How can an antibody grip a surface crowded with charged side chains, which water already solvates well? This site on fructose-6-phosphate aldolase from Leptotrichia spans helices and loops that mix lysines and acidic residues with a few nonpolar ones.

Target sequence: MKFFINQLIGKNIKTNDTWKKMVKKGRKLANIDLDKIVEIPMSLQGLKACKVLSGEGIKVNITSISYSAQALLAARAGADYISPVIENIKGVDTVKEISEMFKREKIKTKIIFEKKEMPLYTANYA

Starting antibody Fv: VH: QVQLQESGPGLVKPSQTLSLTCSFSGFPEDPDPVVIGWIRQPSGKGLEWLAYIRDPEYIQYNPSLKSRLTISKDTSKNQVSLKITSVTAADTAVYFCARSRAGYFAYWGQGTLVTVSS VL: DIQMTQSTSSLSASVGDRVTITCRASQRIDLYLAWYQQKPGKAVKLLIYYASNLFSGVPSRFSGSGSGTDYTLTISSLQQEDFATYFCQQNYDYPGTFGQGTKLEIK

Modelled complex:
Amino acid sequence: MKFFINQLIGKNIKTNDTWKKMVKKGRKLANIDLDKIVEIPMSLQGLKACKVLSGEGIKVNITSISYSAQALLAARAGADYISPVIENIKGVDTVKEISEMFKREKIKTKIIFEKKEMPLYTANYA
Amino acid sequence: QVQLQESGPGLVKPSQTLSLTCSFSGFPEDPDPVVIGWIRQPSGKGLEWLAYIRDPEYIQYNPSLKSRLTISKDTSKNQVSLKITSVTAADTAVYFCARSRAGYFAYWGQGTLVTVSS
Amino acid sequence: DIQMTQSTSSLSASVGDRVTITCRASQRIDLYLAWYQQKPGKAVKLLIYYASNLFSGVPSRFSGSGSGTDYTLTISSLQQEDFATYFCQQNYDYPGTFGQGTKLEIK
């Protein structure tokens, strides 16, 4: 799942959008190309939008994940991908925690890295 | 390559339960969850959406048929099952399973005929 | 439910013809419309989604257009393999409903 950057769309979906507005935007974006992945920022509204879009067979990446509980909520809402914030070594440790939890819970949601100013710990997570 | 295959009983008596299975494989976006829907077509008539399922916590049914439908998924076998209770002659149709993408049915099986007759 | 009407149930045409198939919705559907091709004994194929987007692997002779309540599928130069039944489907609101179909036959 490396090199998905060009398949990710949805920079116009804002954290303060209502879930209905996020769904409307996400459906329109997905209709540009059915293979594209709609990005939705983490929030309660975003989780609700994710559940609706995912149930329609639209691929969703939940962004701005800061800790493992958010990742679990995103996965249970039907996210195909999550993108944790990786700005320092704590972000790398959070990704490891999420990965271990997903394995234990048999969650198939995938984790996408964004490269940041980090030593050897910033990498695409498989 | 993408494959969906319906399996059904062929003939069912009125008032019985119709059971259908969809086996699917070969979807290019591994390992994403696959949303599978069921559509039926009575002879010489249009298509009617019945239900779709992503996982046990995310199911949708056609509201006009909801009380008679049960859909389930076995992800370990890549199979989706649909049951229709209390069948009548009006349930005679070709039954298709298909992958739903953004609410459109992108890939379909070839269909299986089910006849409801005494 | 949103009703989808294909006013022509059957069309006759020859190989090489330009063919237009129409579909009307009972209310505005904001381009949330797909076109499908059905042949007996074969899997149904998605041709067009979101009114005008060509699905992967579909030949470029197929195109879709329309807005509001009125939509069309066009085949620019009909091929032998294009003789089939064509359905529209709205995906604006649940339940997603289909037109009755238009059968395209050899003239």

All structures and changes in binding described here are computed, not measured. Binder residues carry the label VH or VL, and numbering is sequential along each chain. The starting design is the first running best.

## Mutant 1

Problem: What does VH Y58E do in CDR-H2?

Solution: It is predicted to bind worse. The tyrosine rests against target K51 and G55, whereas the glutamate mutant cannot be placed reliably. Despite the nearby lysine, a carboxylate may be costly to strip of water here.

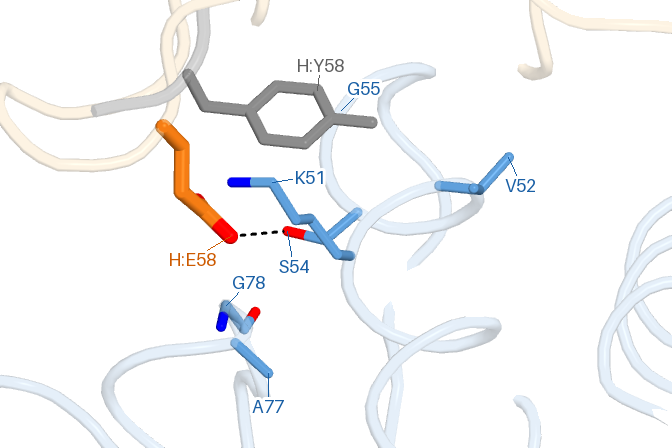
VH Y58E near target K51, S54 and G55, with the old side chain gray, the new one orange and target residues blue. Each close-up shows one of several predicted models, with close polar atoms joined by dashes; a bond that most other predictions lack is treated as absent in the text.

## Mutant 2

Problem: How does VL Y32L, in CDR-L1, fare?

Solution: Predicted binding is reduced. The tyrosine lies against target N31, and leucine yields no dependable model of the complex. A flat ring may fit the asparagine's amide better than a branched side chain does.

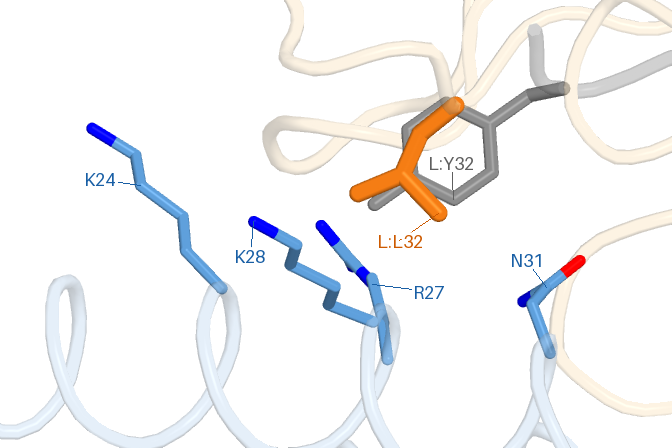
VL Y32L beside target K24, R27, K28 and N31.

## Mutant 3

Problem: What follows from VL Y92D in CDR-L3?

Solution: The mutant comes out behind in the prediction. The tyrosine only grazes target R27. Aspartate could in principle pair with that arginine, but the mutant's placement is uncertain, and so faint a contact does not explain the loss.

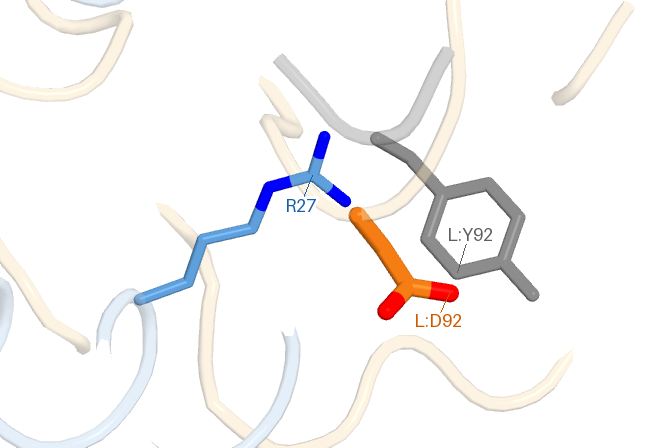
VL Y92D with target R27.

## Mutant 4

Problem: Does VL N53Y suit CDR-L2?

Solution: It is predicted to bind more weakly. The asparagine hydrogen-bonds to the backbone of target N31. The mutant gives no trustworthy structure, but a bulky ring probably cannot reproduce that close polar contact.

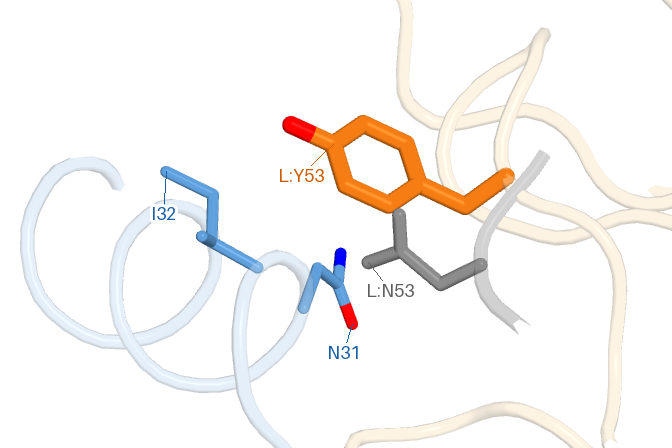
VL N53Y next to target N31 and I32.

## Mutant 5

Problem: What happens with VH P33K in CDR-H1?

Solution: It brings a large predicted gain and becomes the running best. Proline scarcely reaches target D80, while lysine settles against it. Nearby, VH E29 gains a salt bridge to target K59, and VH D30 gains one to target K108.

Contacts fall away between VH P31 and target K110 and between VH R54 and target G78, as does the hydrogen bond from VL Y49 to the target L34 backbone. Replacing the rigid proline may let the loop align its charges, while adding a positive one beside an acid.

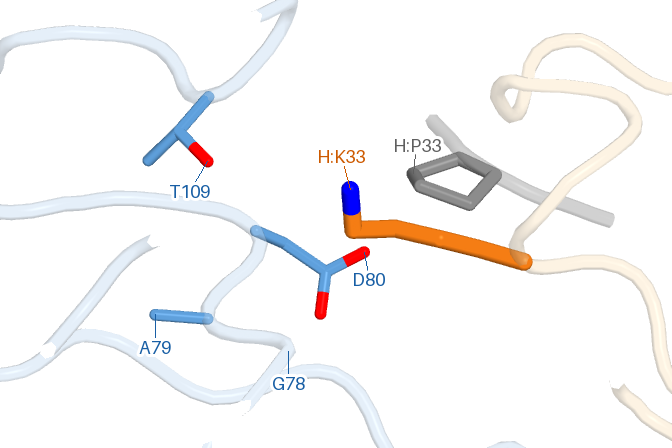
VH P33K among target G78, A79, D80 and T109.

## Mutant 6

Problem: With VH K33 carried forward, what does VL Y50L do in CDR-L2?

Solution: It is predicted to bind far worse. Tyrosine covers target N31 and I32, but leucine meets target K28 instead. VL Y32 and Y92 gain hydrogen bonds to target K24, while VH E29 and K33 lose hold of target K59 and D80. Such distant changes suggest that the ring helps seat the whole Fv.

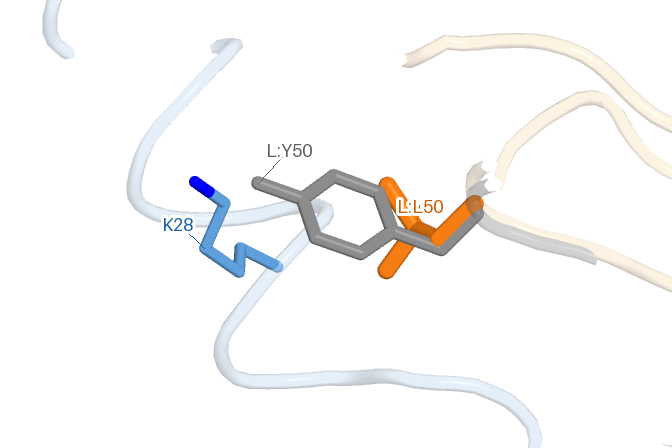
VL Y50L near target K28, with the old binder laid onto the new pose.

## Mutant 7

Problem: How do VH E57D, VH A102Y and VL N91P act together?

Solution: The combination is a large predicted loss, with no reliable structure. In the running best, VH E57 in CDR-H2 forms a salt bridge with target K51, and VL N91 in CDR-L3 hydrogen-bonds to target N31. VH A102 in CDR-H3 nestles against target A30 and I58 and shares a backbone hydrogen bond with target E56. A shorter acid, a lost amide or an oversized ring could each be responsible.

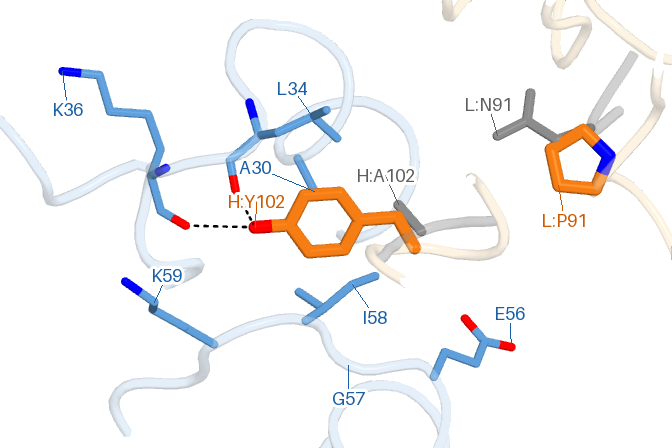
VH A102Y and VL N91P with target residues including A30, E56 and I58.

## Mutant 8

Problem: What is the effect of VL Y32N?

Solution: Predicted binding is greatly reduced. The ring that lies against target N31 is gone, and the complex becomes uncertain. Since both nonpolar leucine and polar asparagine fall short, this position probably benefits from tyrosine's broad face.

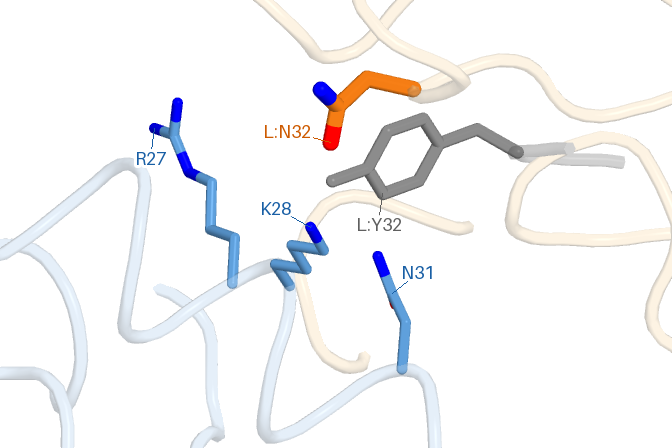
VL Y32N beside target R27, K28 and N31.

## Mutant 9

Problem: How does VH D30I, in CDR-H1, compare?

Solution: It is predicted to bind worse. Isoleucine still touches target K108 but cannot make aspartate's salt bridge, and VH K33 loses contact with target D80. Charge pairing appears to matter beyond simple contact here.

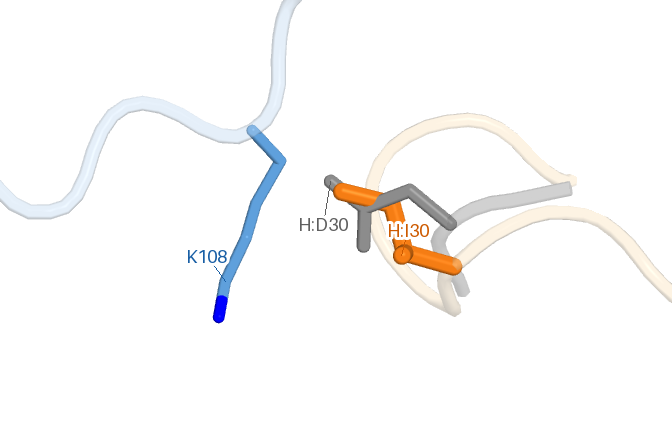
VH D30I with target K108.

## Mutant 10

Problem: What does VL Y50F change?

Solution: Predicted binding is essentially unchanged, and the running best keeps tyrosine. Phenylalanine retains target N31 and I32 and adds target K28, while VH Y58 loses target K51. Taken with the leucine mutant, this suggests that the ring matters and the hydroxyl is dispensable.

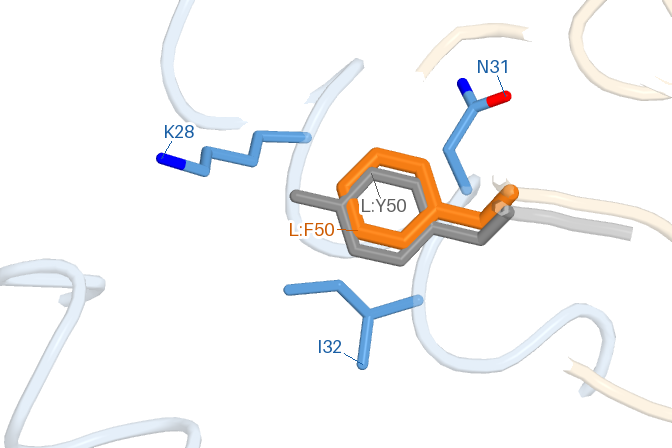
VL Y50F alongside target K28, N31 and I32.

## Mutant 11

Problem: How does CDR-H3 respond to VH A102M?

Solution: The mutant comes out far behind in the prediction and has no dependable placement. Alanine's methyl fits against target A30 and I58 while its backbone bonds to that of target E56. A longer side chain may force the backbones apart, which would also fit the combination containing VH A102Y.

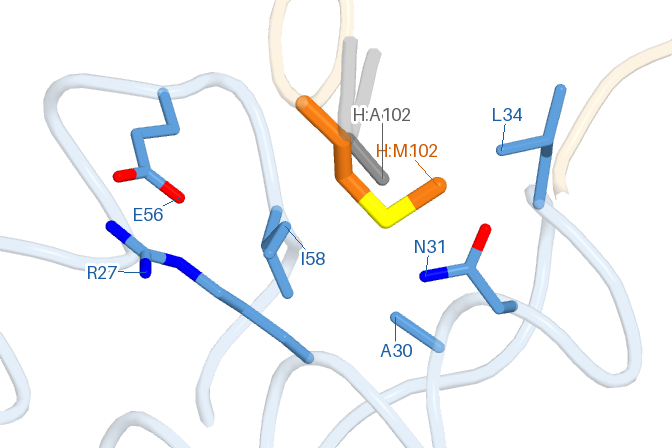
VH A102M amid target A30, N31, L34, E56 and I58.

## Mutant 12

Problem: Where does VH K33T rank?

Solution: It is predicted to bind more weakly. Lysine lies against target D80, which threonine only brushes. Removing the original proline therefore seems insufficient, and lysine's reach or charge probably contributes.

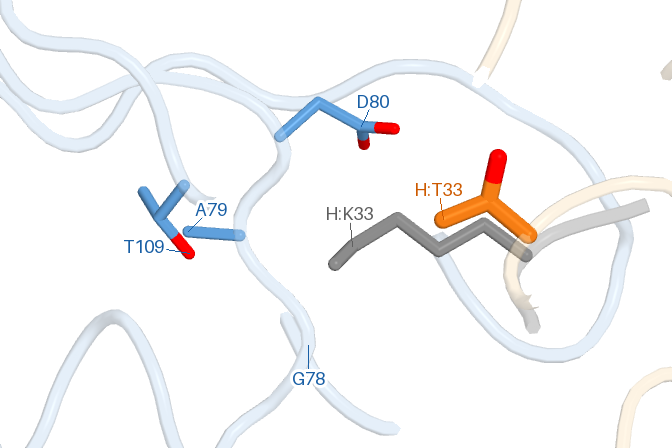
VH K33T near target G78, A79, D80 and T109.

## Mutant 13

Problem: What comes of VH R101Q in CDR-H3?

Solution: The prediction is about level, so the running best stands. Arginine hydrogen-bonds to the backbone of target L34 and K36 and leans on target L34 and D35, whereas glutamine only skims this region. VL N53 gains a hydrogen bond to target N31 as VL N91 loses one, and VL Y50 loses target I32. Relief from repulsion between arginine and target K59 may offset the losses.

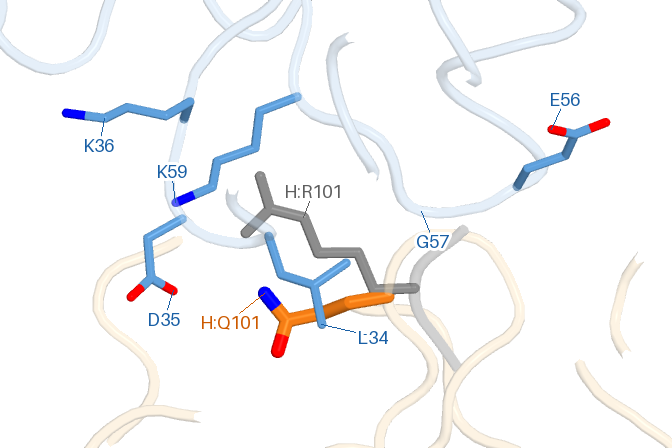
VH R101Q with target L34, D35, K36 and K59.

## Mutant 14

Problem: Does VH Y104H suit CDR-H3?

Solution: It is predicted to bind more tightly and becomes the running best. Histidine keeps the hydrogen bond to target N31 without tyrosine's close packing against target N31 and L34. The smaller ring may be easier to accommodate, but the contacts alone do not explain the gain.

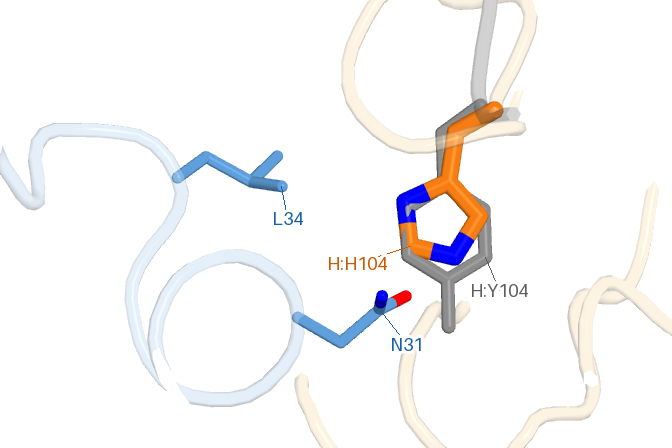
VH Y104H beside target N31 and L34.

## Mutant 15

Problem: With VH H104 carried forward, what does VH K33P do?

Solution: Restoring proline causes a large predicted loss and leaves the complex uncertain. In this running best, lysine forms a salt bridge with target D80 and a hydrogen bond to the target A79 backbone. Proline's side chain can supply neither, and it may also constrain the loop.

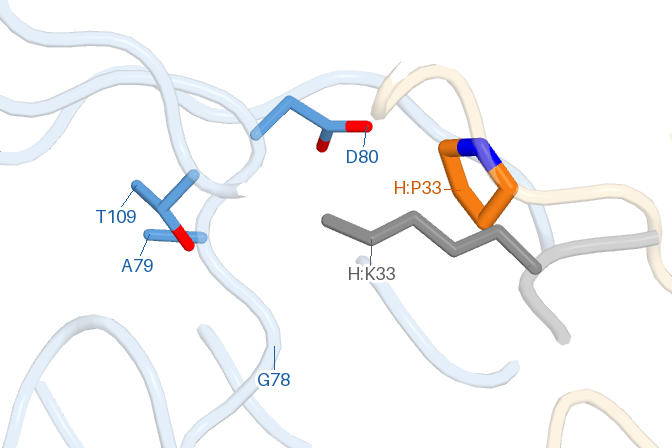
VH K33P among target G78, A79, D80 and T109.

## Mutant 16

Problem: What results from combining VH D30Y, VH S100P and VL Y50M?

Solution: The mutant is predicted to bind far worse, and its placement is unresolved. It gives up the VH D30 charge that pairs with target K108 and the VL Y50 ring over target N31 and I32. VH S100 only brushes target E56 and G57, but proline could distort CDR-H3. Earlier mutants make VH 30 and VL 50 plausible causes, though none of these substitutions is isolated.

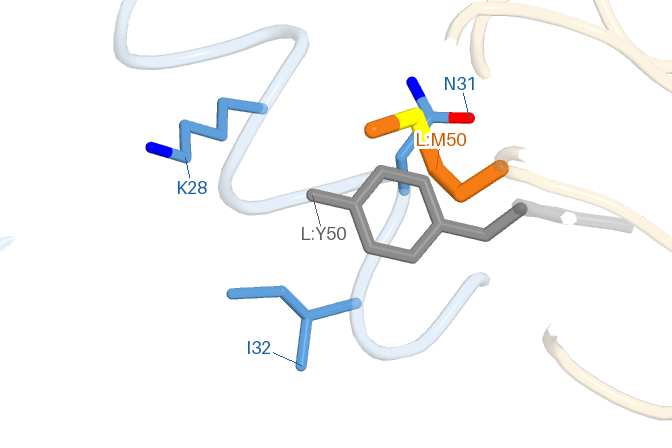
VL Y50M near target K28, N31 and I32.

## Mutant 17

Problem: What results from combining VH D32S, R54K and Y58N?

Solution: Predicted binding is improved, making this the running best. In CDR-H1, serine lightly touches target K108, where aspartate has no steady partner. In CDR-H2, lysine keeps arginine's hydrogen bond and packing with target S54 but drops target G55, while asparagine preserves tyrosine's contact with target G55. These modest changes do not explain the gain, and no single substitution can take the credit.

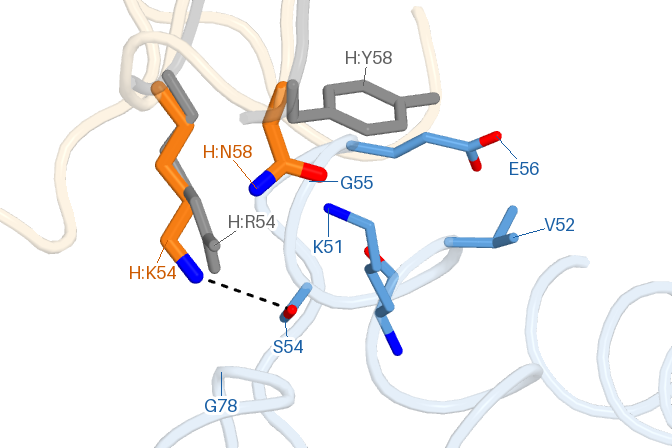
VH R54K and Y58N with target K51, S54, G55 and E56.

## The overall best

Mutant 17 ranks highest and is predicted to bind far better than the start, with a confidently modelled interface. It carries VH D32S, P33K, R54K, Y58N and Y104H, and VL is unchanged.

Final sequence: VH: QVQLQESGPGLVKPSQTLSLTCSFSGFPEDPSKVVIGWIRQPSGKGLEWLAYIKDPENIQYNPSLKSRLTISKDTSKNQVSLKITSVTAADTAVYFCARSRAGHFAYWGQGTLVTVSS VL: DIQMTQSTSSLSASVGDRVTITCRASQRIDLYLAWYQQKPGKAVKLLIYYASNLFSGVPSRFSGSGSGTDYTLTISSLQQEDFATYFCQQNYDYPGTFGQGTKLEIK

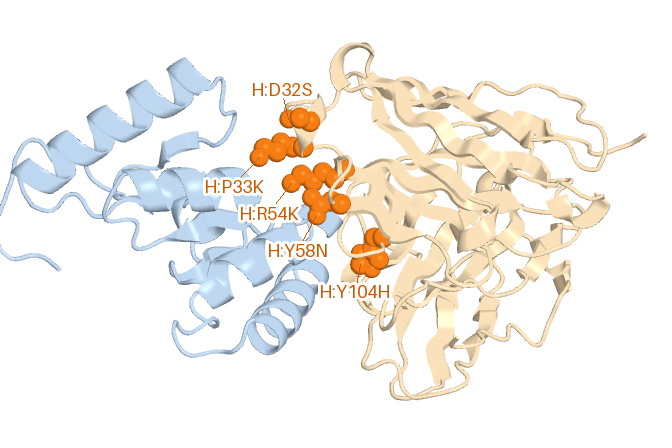
The final complex, with the target pale blue, the binder pale orange and side chains that differ from the start as orange spheres.

## What does this target want from a binder?

The predictions favor complementary charges in CDR-H1: lysine at VH 33 beside target A79 and D80, and aspartate at VH 30 facing target K108. VH E29 and E57 add modelled salt bridges to target K59 and K51, though neither is tested alone.

Around target N31, they favor aromatic rings, with tyrosine at VL 32, tyrosine or phenylalanine at VL 50 and histidine at VH 104. A small alanine suits VH 102, where the backbones meet, and asparagine suits VL 53. VL Y49 and F55 cover the nonpolar target L34, while VH 101 accepts arginine or glutamine.

The predictions disfavor proline or threonine at VH 33, bulk at VH 102 or VL 53, and loss of the rings at VL 32 and 50. Acids at VH 58 and VL 92 also fare worse, so a nearby positive charge on the target is not enough reason to add a negative one.